# Reading a nanobody interface with a DUF5666 protein

The target is a DUF5666 domain-containing protein from a Verrucomicrobiota bacterium.

Target sequence: MTTRALIFASAFCLTTLAFAQPTTNSPDPAAGAEMTGTIKEYTAGSALVLETLAPSEPVQFKLSKNVTYADKDGKTIEAAGLTMNQKVRVHYTKVGGDNVADKVTLIGN

Starting nanobody, numbered sequentially along the chain: DVQLQASGGGSVQAGGSLRLSCVASQNISSFKVMGWYRQVPGSQRERVALIYRRGTDYAGSVEGRFTISRDNAKNSIYLQMNNLKPEDSAVYYCRALTFSSYWGQGTQVTVSS

Modelled complex:
Amino acid sequence: MTTRALIFASAFCLTTLAFAQPTTNSPDPAAGAEMTGTIKEYTAGSALVLETLAPSEPVQFKLSKNVTYADKDGKTIEAAGLTMNQKVRVHYTKVGGDNVADKVTLIGN
Amino acid sequence: DVQLQASGGGSVQAGGSLRLSCVASQNISSFKVMGWYRQVPGSQRERVALIYRRGTDYAGSVEGRFTISRDNAKNSIYLQMNNLKPEDSAVYYCRALTFSSYWGQGTQVTVSS
């Protein structure tokens, strides 16, 4: 004698509306900001171009004359320690419409 | 002040080819990044292809089908679009990046099934 069990599927309606908001950029051009990205162009003492993550965009930085560099452990390194395709965090300010970097930190691949 | 003029859009059947051109009003050898973006109404403008001084970068959806190139003597970049799909239909914009962005007027690409 085979008993057929009625599977009572409870409609567990968890209506959590999660609105994906666009990531806001740093709105204050005079305040210091940080940006993470992958090095796509690098000229020591002059310029750095990053490809950012979200949205994926090229962003160009001037390198300040006092720019400093650090490795992933926070140790100071020389400008020659940066190579293409490295992932970095850049601290910068906006000066006259330019992004001026004063610190570049390696953060890995 | 840089002006960019894009051209070469049009209508083609799926599987067809188009070549977009973008001519700059100034010498492009000083731009570190130039490229092509596209936009479908109601969506954000999306990156299609970038050309750096030493390399190129493509959106995954167009890699192997599209080729970006640069001709400094003609102050131009190009986008060769092969094996076009209906999903490639959009307004295409060229871009030049210095410390600011410059955008061209769009050129419409329409790919029919």
């Amino acid at each position: 004698m085979t008993t057929r069990a009625l599977i009572f599927a409870s409609a567990f309606c968890l209506t959590t509306l999660a609105f994906a908001q666009p990531t806001t950029n740093s709105p204050d051009p005079a305040a210091g900001a940080e940006m993470t990205g992958t090095i796509k162009e690098y000229t020591a003492g002059s310029a750095l171009v990053l490809e950012t993550l979200a949205p994926s965009e090229p962003v160009q930085f001037k390198l300040s004359k006092n720019v400093t560099y650090a490795d992933k452990d926070g140790k100071t390194i020389e400008a020659a320690g940066l190579t293409m395709n490295q992932k970095v965090r850049v601290h910068y300010t906006k000066v006259g419409g330019d992004n001026v970097a004063d610190k570049v930190t390696l953060i890995g691949n | 002040d840089v002006q960019l003029q894009a051209s070469g859009g049009g209508s083609v059947q799926a599987g067809g080819s188009l070549r977009l051109s973008c001519v700059a009003s100034q010498n492009i050898s000083s731009f570190k990044v130039m490229g092509w973006y596209r936009q479908v109404p109601g969506s954000q403008r999306e990156r299609v292809a970038l050309i750096y001084r030493r390399g190129t970068d493509y959106a995954g959806s167009v890699e192997g089908r599209f080729t970006i190139s640069r001709d400094n003597a003609k102050n131009s970049i190009y986008l060769q679009m092969n094996n076009l799909k209906p999903e490639d239909s959009a307004v295409y914009y060229c871009r030049a990046l210095t410390f600011s962005s410059y955008w061209g007027q769009g050129t419409q690409v329409t790919v029919s099934s």

Every structure and binding outcome here is a computed prediction, not a measurement.

## The binder's CDR loops

Problem: With L97Q in CDR3, is binding tightened or loosened?

Solution: Loosened, by the prediction, so the starting nanobody remains the working design. Neither version can be placed reliably on the target, so contacts offer no explanation.

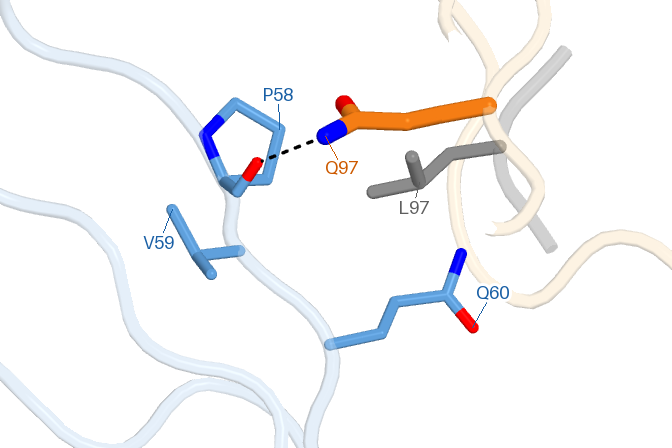
L97Q near target Pro58, Val59 and Gln60, with the old side chain gray, the new orange and target residues blue. Only one of the repeated predictions is pictured each time, with dashes for its possible hydrogen bonds; some don't hold up in repeat predictions, and the text doesn't count them.

Problem: Would Y52K in CDR2 make binding worse or better?

Solution: Worse, as modelled, and it is dropped. An aromatic ring becomes a flexible cation, but both placements are too uncertain to explain the result.

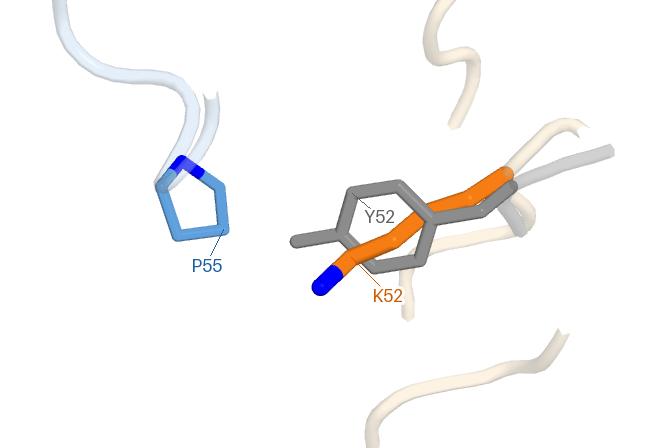
Y52K near target Pro55, with the old binder laid onto the new pose.

Problem: Carrying S29N in CDR1 and T98S in CDR3, how would the binder fare?

Solution: Likely on par with the working design, so neither is kept. Asn29 finds no lasting partner, and Ser98 only grazes target Gln60.

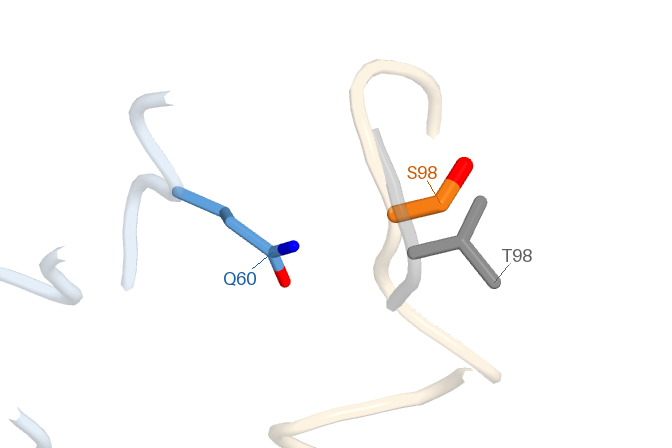
T98S beside target Gln60.

Problem: Does K32F in CDR1, together with T98Y, favour binding or disfavour it?

Solution: The pair is predicted to favour it, and both enter the working design. The binder now has a credible placement, with Phe32 against target Glu41, Ala47, Val49 and Gln60, while Tyr98 just brushes that glutamine. Covering a small hydrophobic patch with a ring plausibly helps, though neither mutation is tested alone.

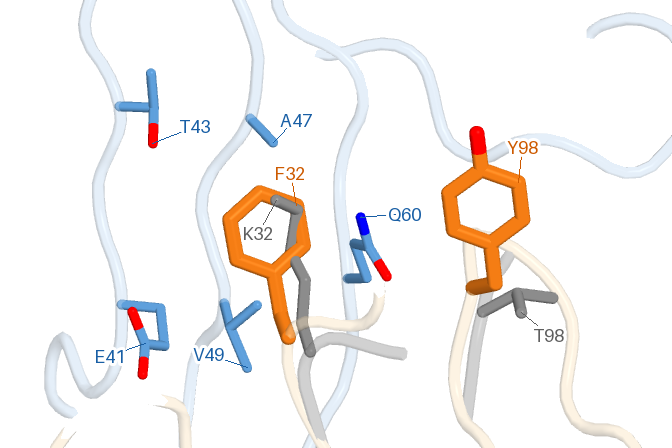
K32F and T98Y with target Glu41, Ala47, Val49 and Gln60.

## CDR3 and CDR2 against the target's strands and loop

Problem: Identify the impact of R95Y in CDR3 on binding strength.

Solution: Computed strength is essentially unaffected, and Arg95 stays. Tyrosine trades a salt bridge to target Glu57 for packing on Glu57 and Pro58. Binder Tyr37 and Arg47 lose hydrogen bonds, perhaps cancelling any gain.

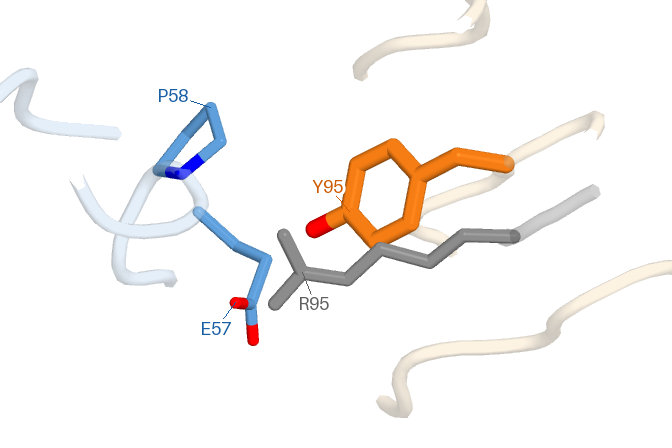
R95Y with target Glu57 and Pro58.

Problem: Y52N would impair recognition of the target. True?

Solution: True in the prediction, so Tyr52 stays. It lies against target Lys40 and Glu41 and hydrogen-bonds to Glu51. With asparagine, which is probably too short to do both, the binder's placement becomes uncertain.

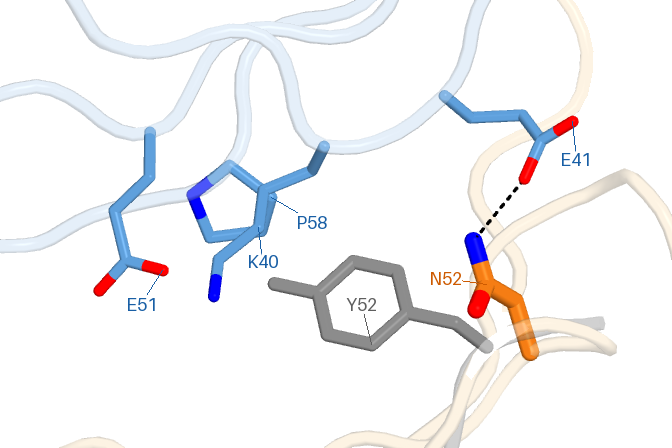
Y52N with target Lys40, Glu41, Glu51 and Pro58.

Problem: Does F99L in CDR3 tighten or loosen binding?

Solution: Seemingly neither, as modelled, and Phe99 stays. Phenylalanine touches target Gln60, Phe61, Lys62 and Asp98, with a backbone hydrogen bond to Gln60. Leucine retains only the Lys62 contact, so the contacts leave the tie unexplained.

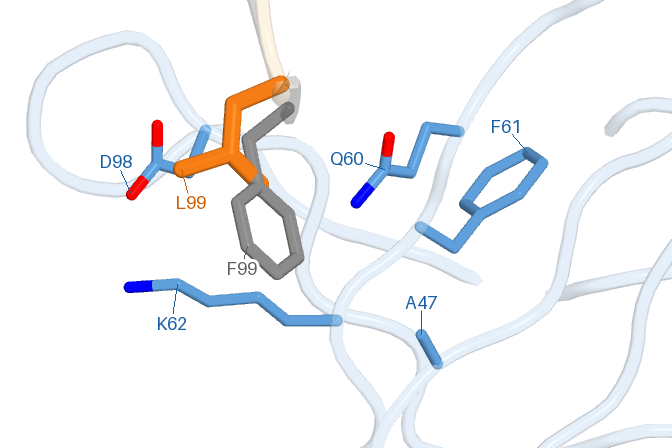
F99L with target Gln60, Phe61, Lys62 and Asp98.

Problem: Would S100A in CDR3 make a worse binder or a better one?

Solution: Neither, by the prediction, and it is not adopted. Ser100 only skims target Gly97 and Asp98, and alanine makes no stable contact, suggesting that the hydroxyl contributes little.

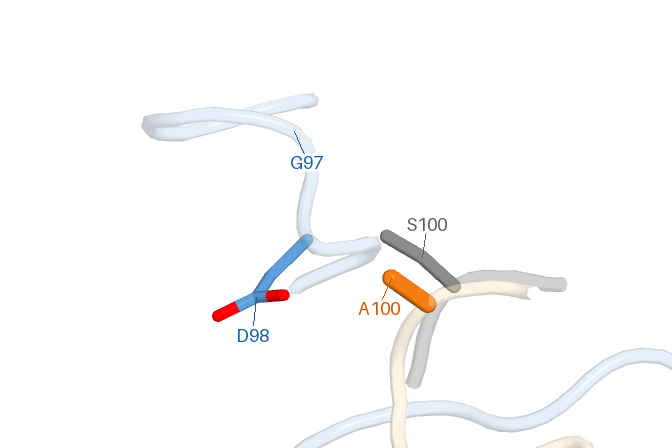
S100A near target Gly97 and Asp98.

Problem: Were the binder to carry R95Y and F99W, how would it fare?

Solution: Likely far better than the working design, and both are carried forward. Tyr95 again replaces the salt bridge with packing on target Glu57 and Pro58. Trp99 keeps the backbone bond to target Gln60 and rests on Ala47, Gln60 and Lys62. Among other shifts, binder Arg53 gains a salt bridge to target Glu41, and binder Trp103 meets target Glu57. Since R95Y alone is neutral, the larger ring at 99 probably drives the gain, though it may need Tyr95.

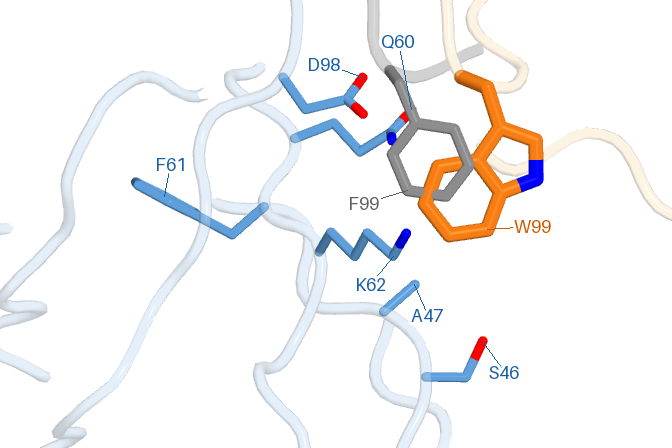
F99W with target Ala47, Gln60, Phe61 and Lys62.

## CDR1, CDR2 and the target's charged side chains

Problem: Does S29D favour binding or disfavour it?

Solution: Neither, the prediction suggests, and Ser29 stays. Neither side chain steadily engages the target, so the added charge apparently has no partner.

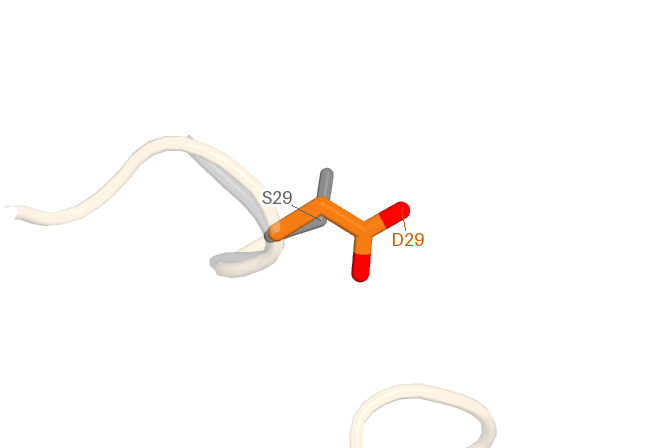
S29D, with no target residue close enough to draw.

Problem: What do Y52R and R53Q do to binding strength?

Solution: Predicted strength falls sharply, and both are rejected. Tyr52 had covered target Lys40 and Glu41, while Arg53 had formed a salt bridge with target Glu41 and a hydrogen bond with Thr43. The variant has no dependable placement, and either substitution could be responsible.

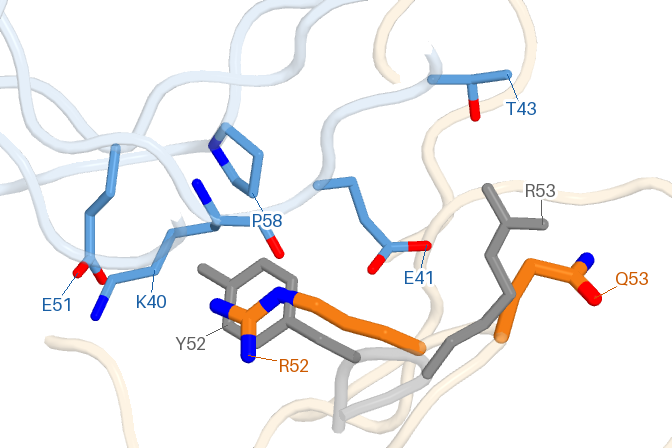
Y52R and R53Q with target Lys40, Glu41, Thr43 and Glu51.

Problem: D57S in CDR2 would impair recognition. True?

Solution: Not true; recognition is predicted to improve, and Ser57 joins the working design. Binder Asp57 formed a salt bridge with target Lys40 but sat near the negative Glu51. Serine hydrogen-bonds to that glutamate, and binder Tyr52 regains its own bond to it. Relief of repulsion seems to outweigh the lost bridge.

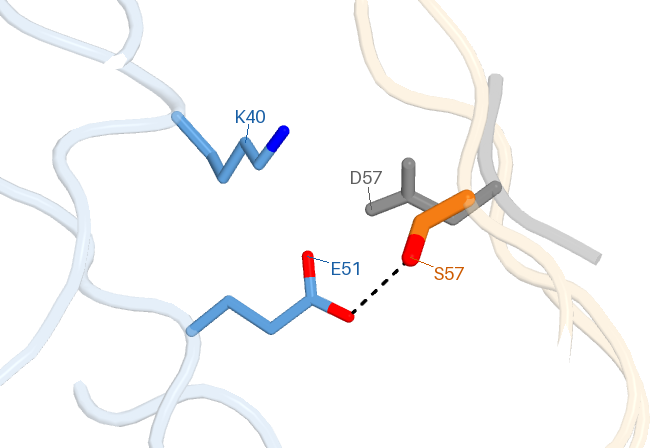
D57S with target Lys40 and Glu51.

Problem: With L50R and Y52N in CDR2, is binding tightened or loosened?

Solution: Greatly loosened, as computed, so neither is kept. Leu50 and Tyr52 both rested on target Pro58, and the variant cannot be placed with confidence. Y52N was already unfavourable alone, leaving the share of L50R unknown.

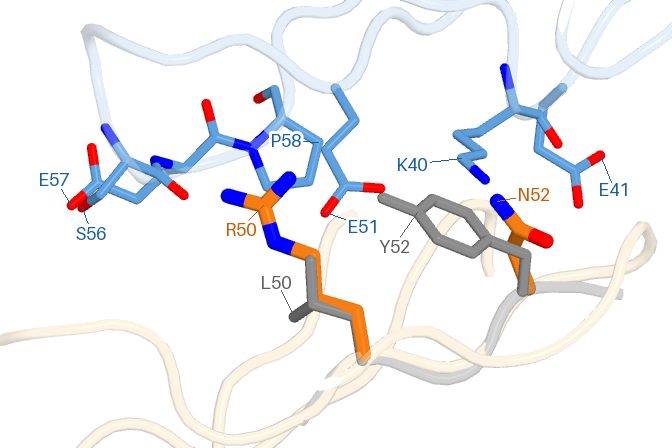
L50R and Y52N laid onto the earlier design's pose, with target Lys40, Glu41, Glu51 and Pro58.

Problem: Would F32L with R53Y make binding worse or better?

Solution: Worse, by the prediction, and the pair is dropped. Leu32 still reaches target Val49 and Gln60 but misses Ala47, as binder Trp99 now does too. Tyr53 preserves packing and the backbone bond to target Glu41 but cannot form the salt bridge, which binder Arg54 takes up. Either mutation may carry the cost.

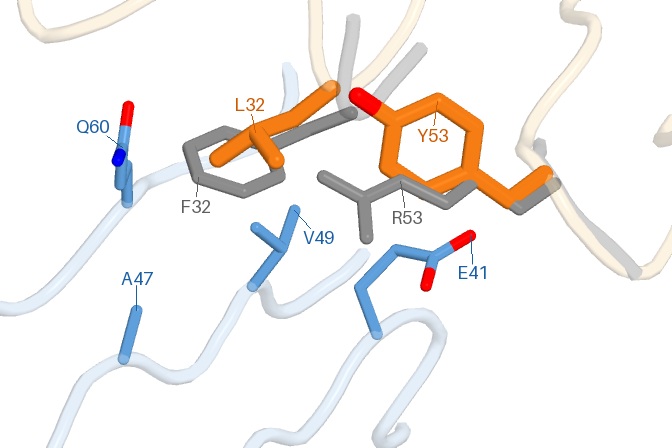
F32L and R53Y with target Glu41, Ala47, Val49 and Gln60.

Problem: How would S29D fare now that the binder has Ser57?

Solution: Likely on par with the working design, which is retained. Binder position 29 still has no lasting contact with either side chain in place.

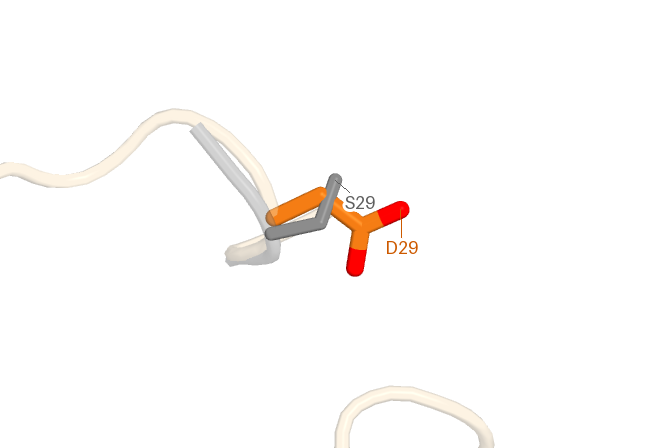
S29D, with no target residue within drawing range.

## Around target Glu51, Pro58 and Gln60

Problem: Do S57K and Y95R together favour binding or disfavour it?

Solution: They strongly disfavour predicted binding and are discarded. Lys57 and Arg95 form salt bridges with target Glu51 and Glu57, respectively. However, the ring on target Pro58 is gone, binder Arg47 loses its bridge to target Glu51, and binder Tyr37 lets go of target Ser56. The new charge pairs may displace more useful contacts.

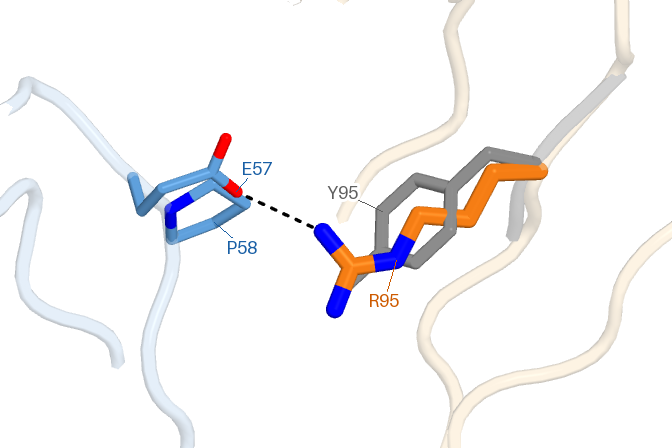
Y95R with target Glu57 and Pro58, the old binder laid onto the new pose.

Problem: Identify the impact of S57F on binding strength.

Solution: Modelled strength is about the same, and Ser57 stays. Packing replaces its hydrogen bond to target Glu51, while binder Arg47 gives up its salt bridge and gains contacts with target Thr52 and Ser56. Being uncharged may matter more here than size.

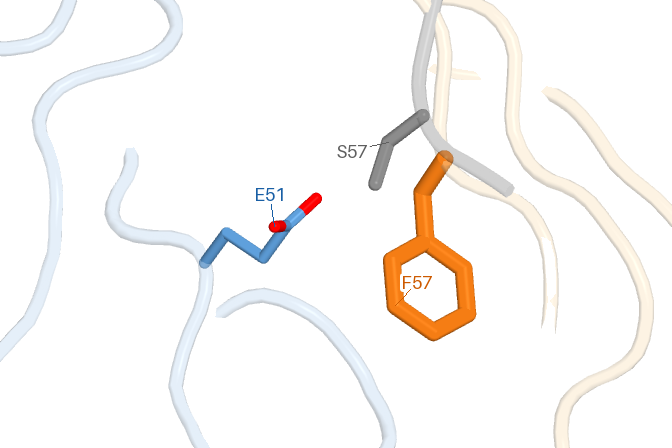
S57F beside target Glu51.

Problem: F32L with L97I would impair recognition. True?

Solution: True, and severely in the prediction, so neither is adopted. Ile97 touches target Pro58 as leucine did, but Leu32 again misses target Ala47. Binder Trp99 loses its hold on target Ala47 and Gln60, including the backbone bond. The smaller residue at 32, the β-branching at 97, or both may unsettle CDR3.

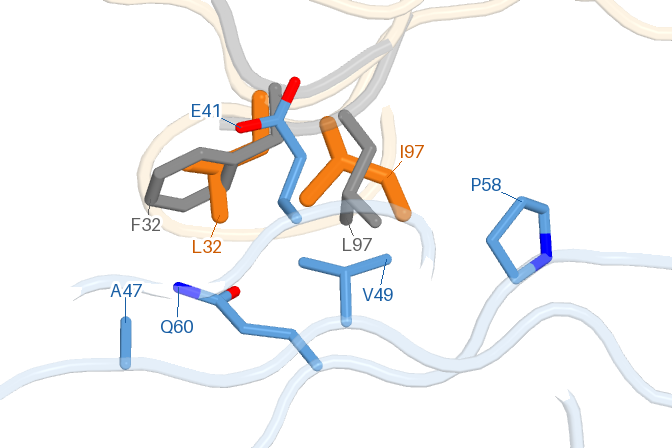
F32L and L97I with target Ala47, Val49, Pro58 and Gln60.

## The whole interface

The best design, from round 12, carries K32F, D57S, R95Y, T98Y and F99W. It has a confidently modelled interface and is predicted to bind far better than the start.

Final sequence: DVQLQASGGGSVQAGGSLRLSCVASQNISSFFVMGWYRQVPGSQRERVALIYRRGTSYAGSVEGRFTISRDNAKNSIYLQMNNLKPEDSAVYYCYALYWSSYWGQGTQVTVSS

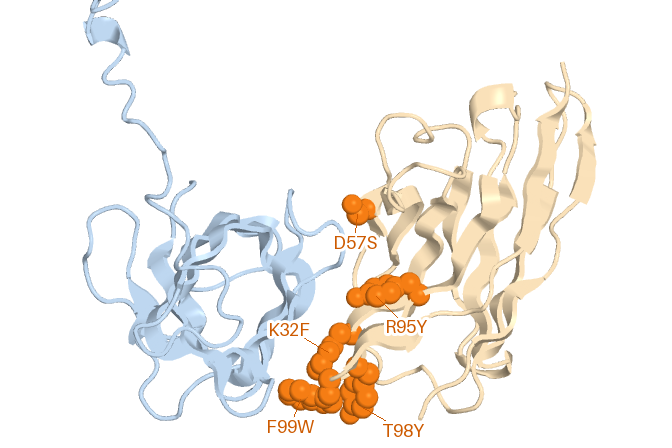
The final complex, with the target pale blue, the binder pale orange and side chains that differ from the start as orange spheres.

The predictions favour aromatic binder side chains across this surface: Phe32 on target Ala47 and Val49, Trp99 on target Ala47, Gln60 and Lys62, and Tyr52 across target Lys40 and Glu41, hydrogen-bonded to Glu51. Binder Val33, Leu50, Tyr95 and Leu97 supply nonpolar packing around target Pro58, while binder Tyr37 and Trp103 support the same loop.

The favoured design pairs binder Arg53 with target Glu41 and binder Arg47 with target Glu51, and leaves binder position 57 uncharged. The changes tried at binder positions 29 and 100 matter little. The predictions argue against replacing Tyr52, placing an acid beside target Glu51 or assuming that new salt bridges will help, and, from paired mutations only, against shrinking Phe32 or removing the charge of Arg53.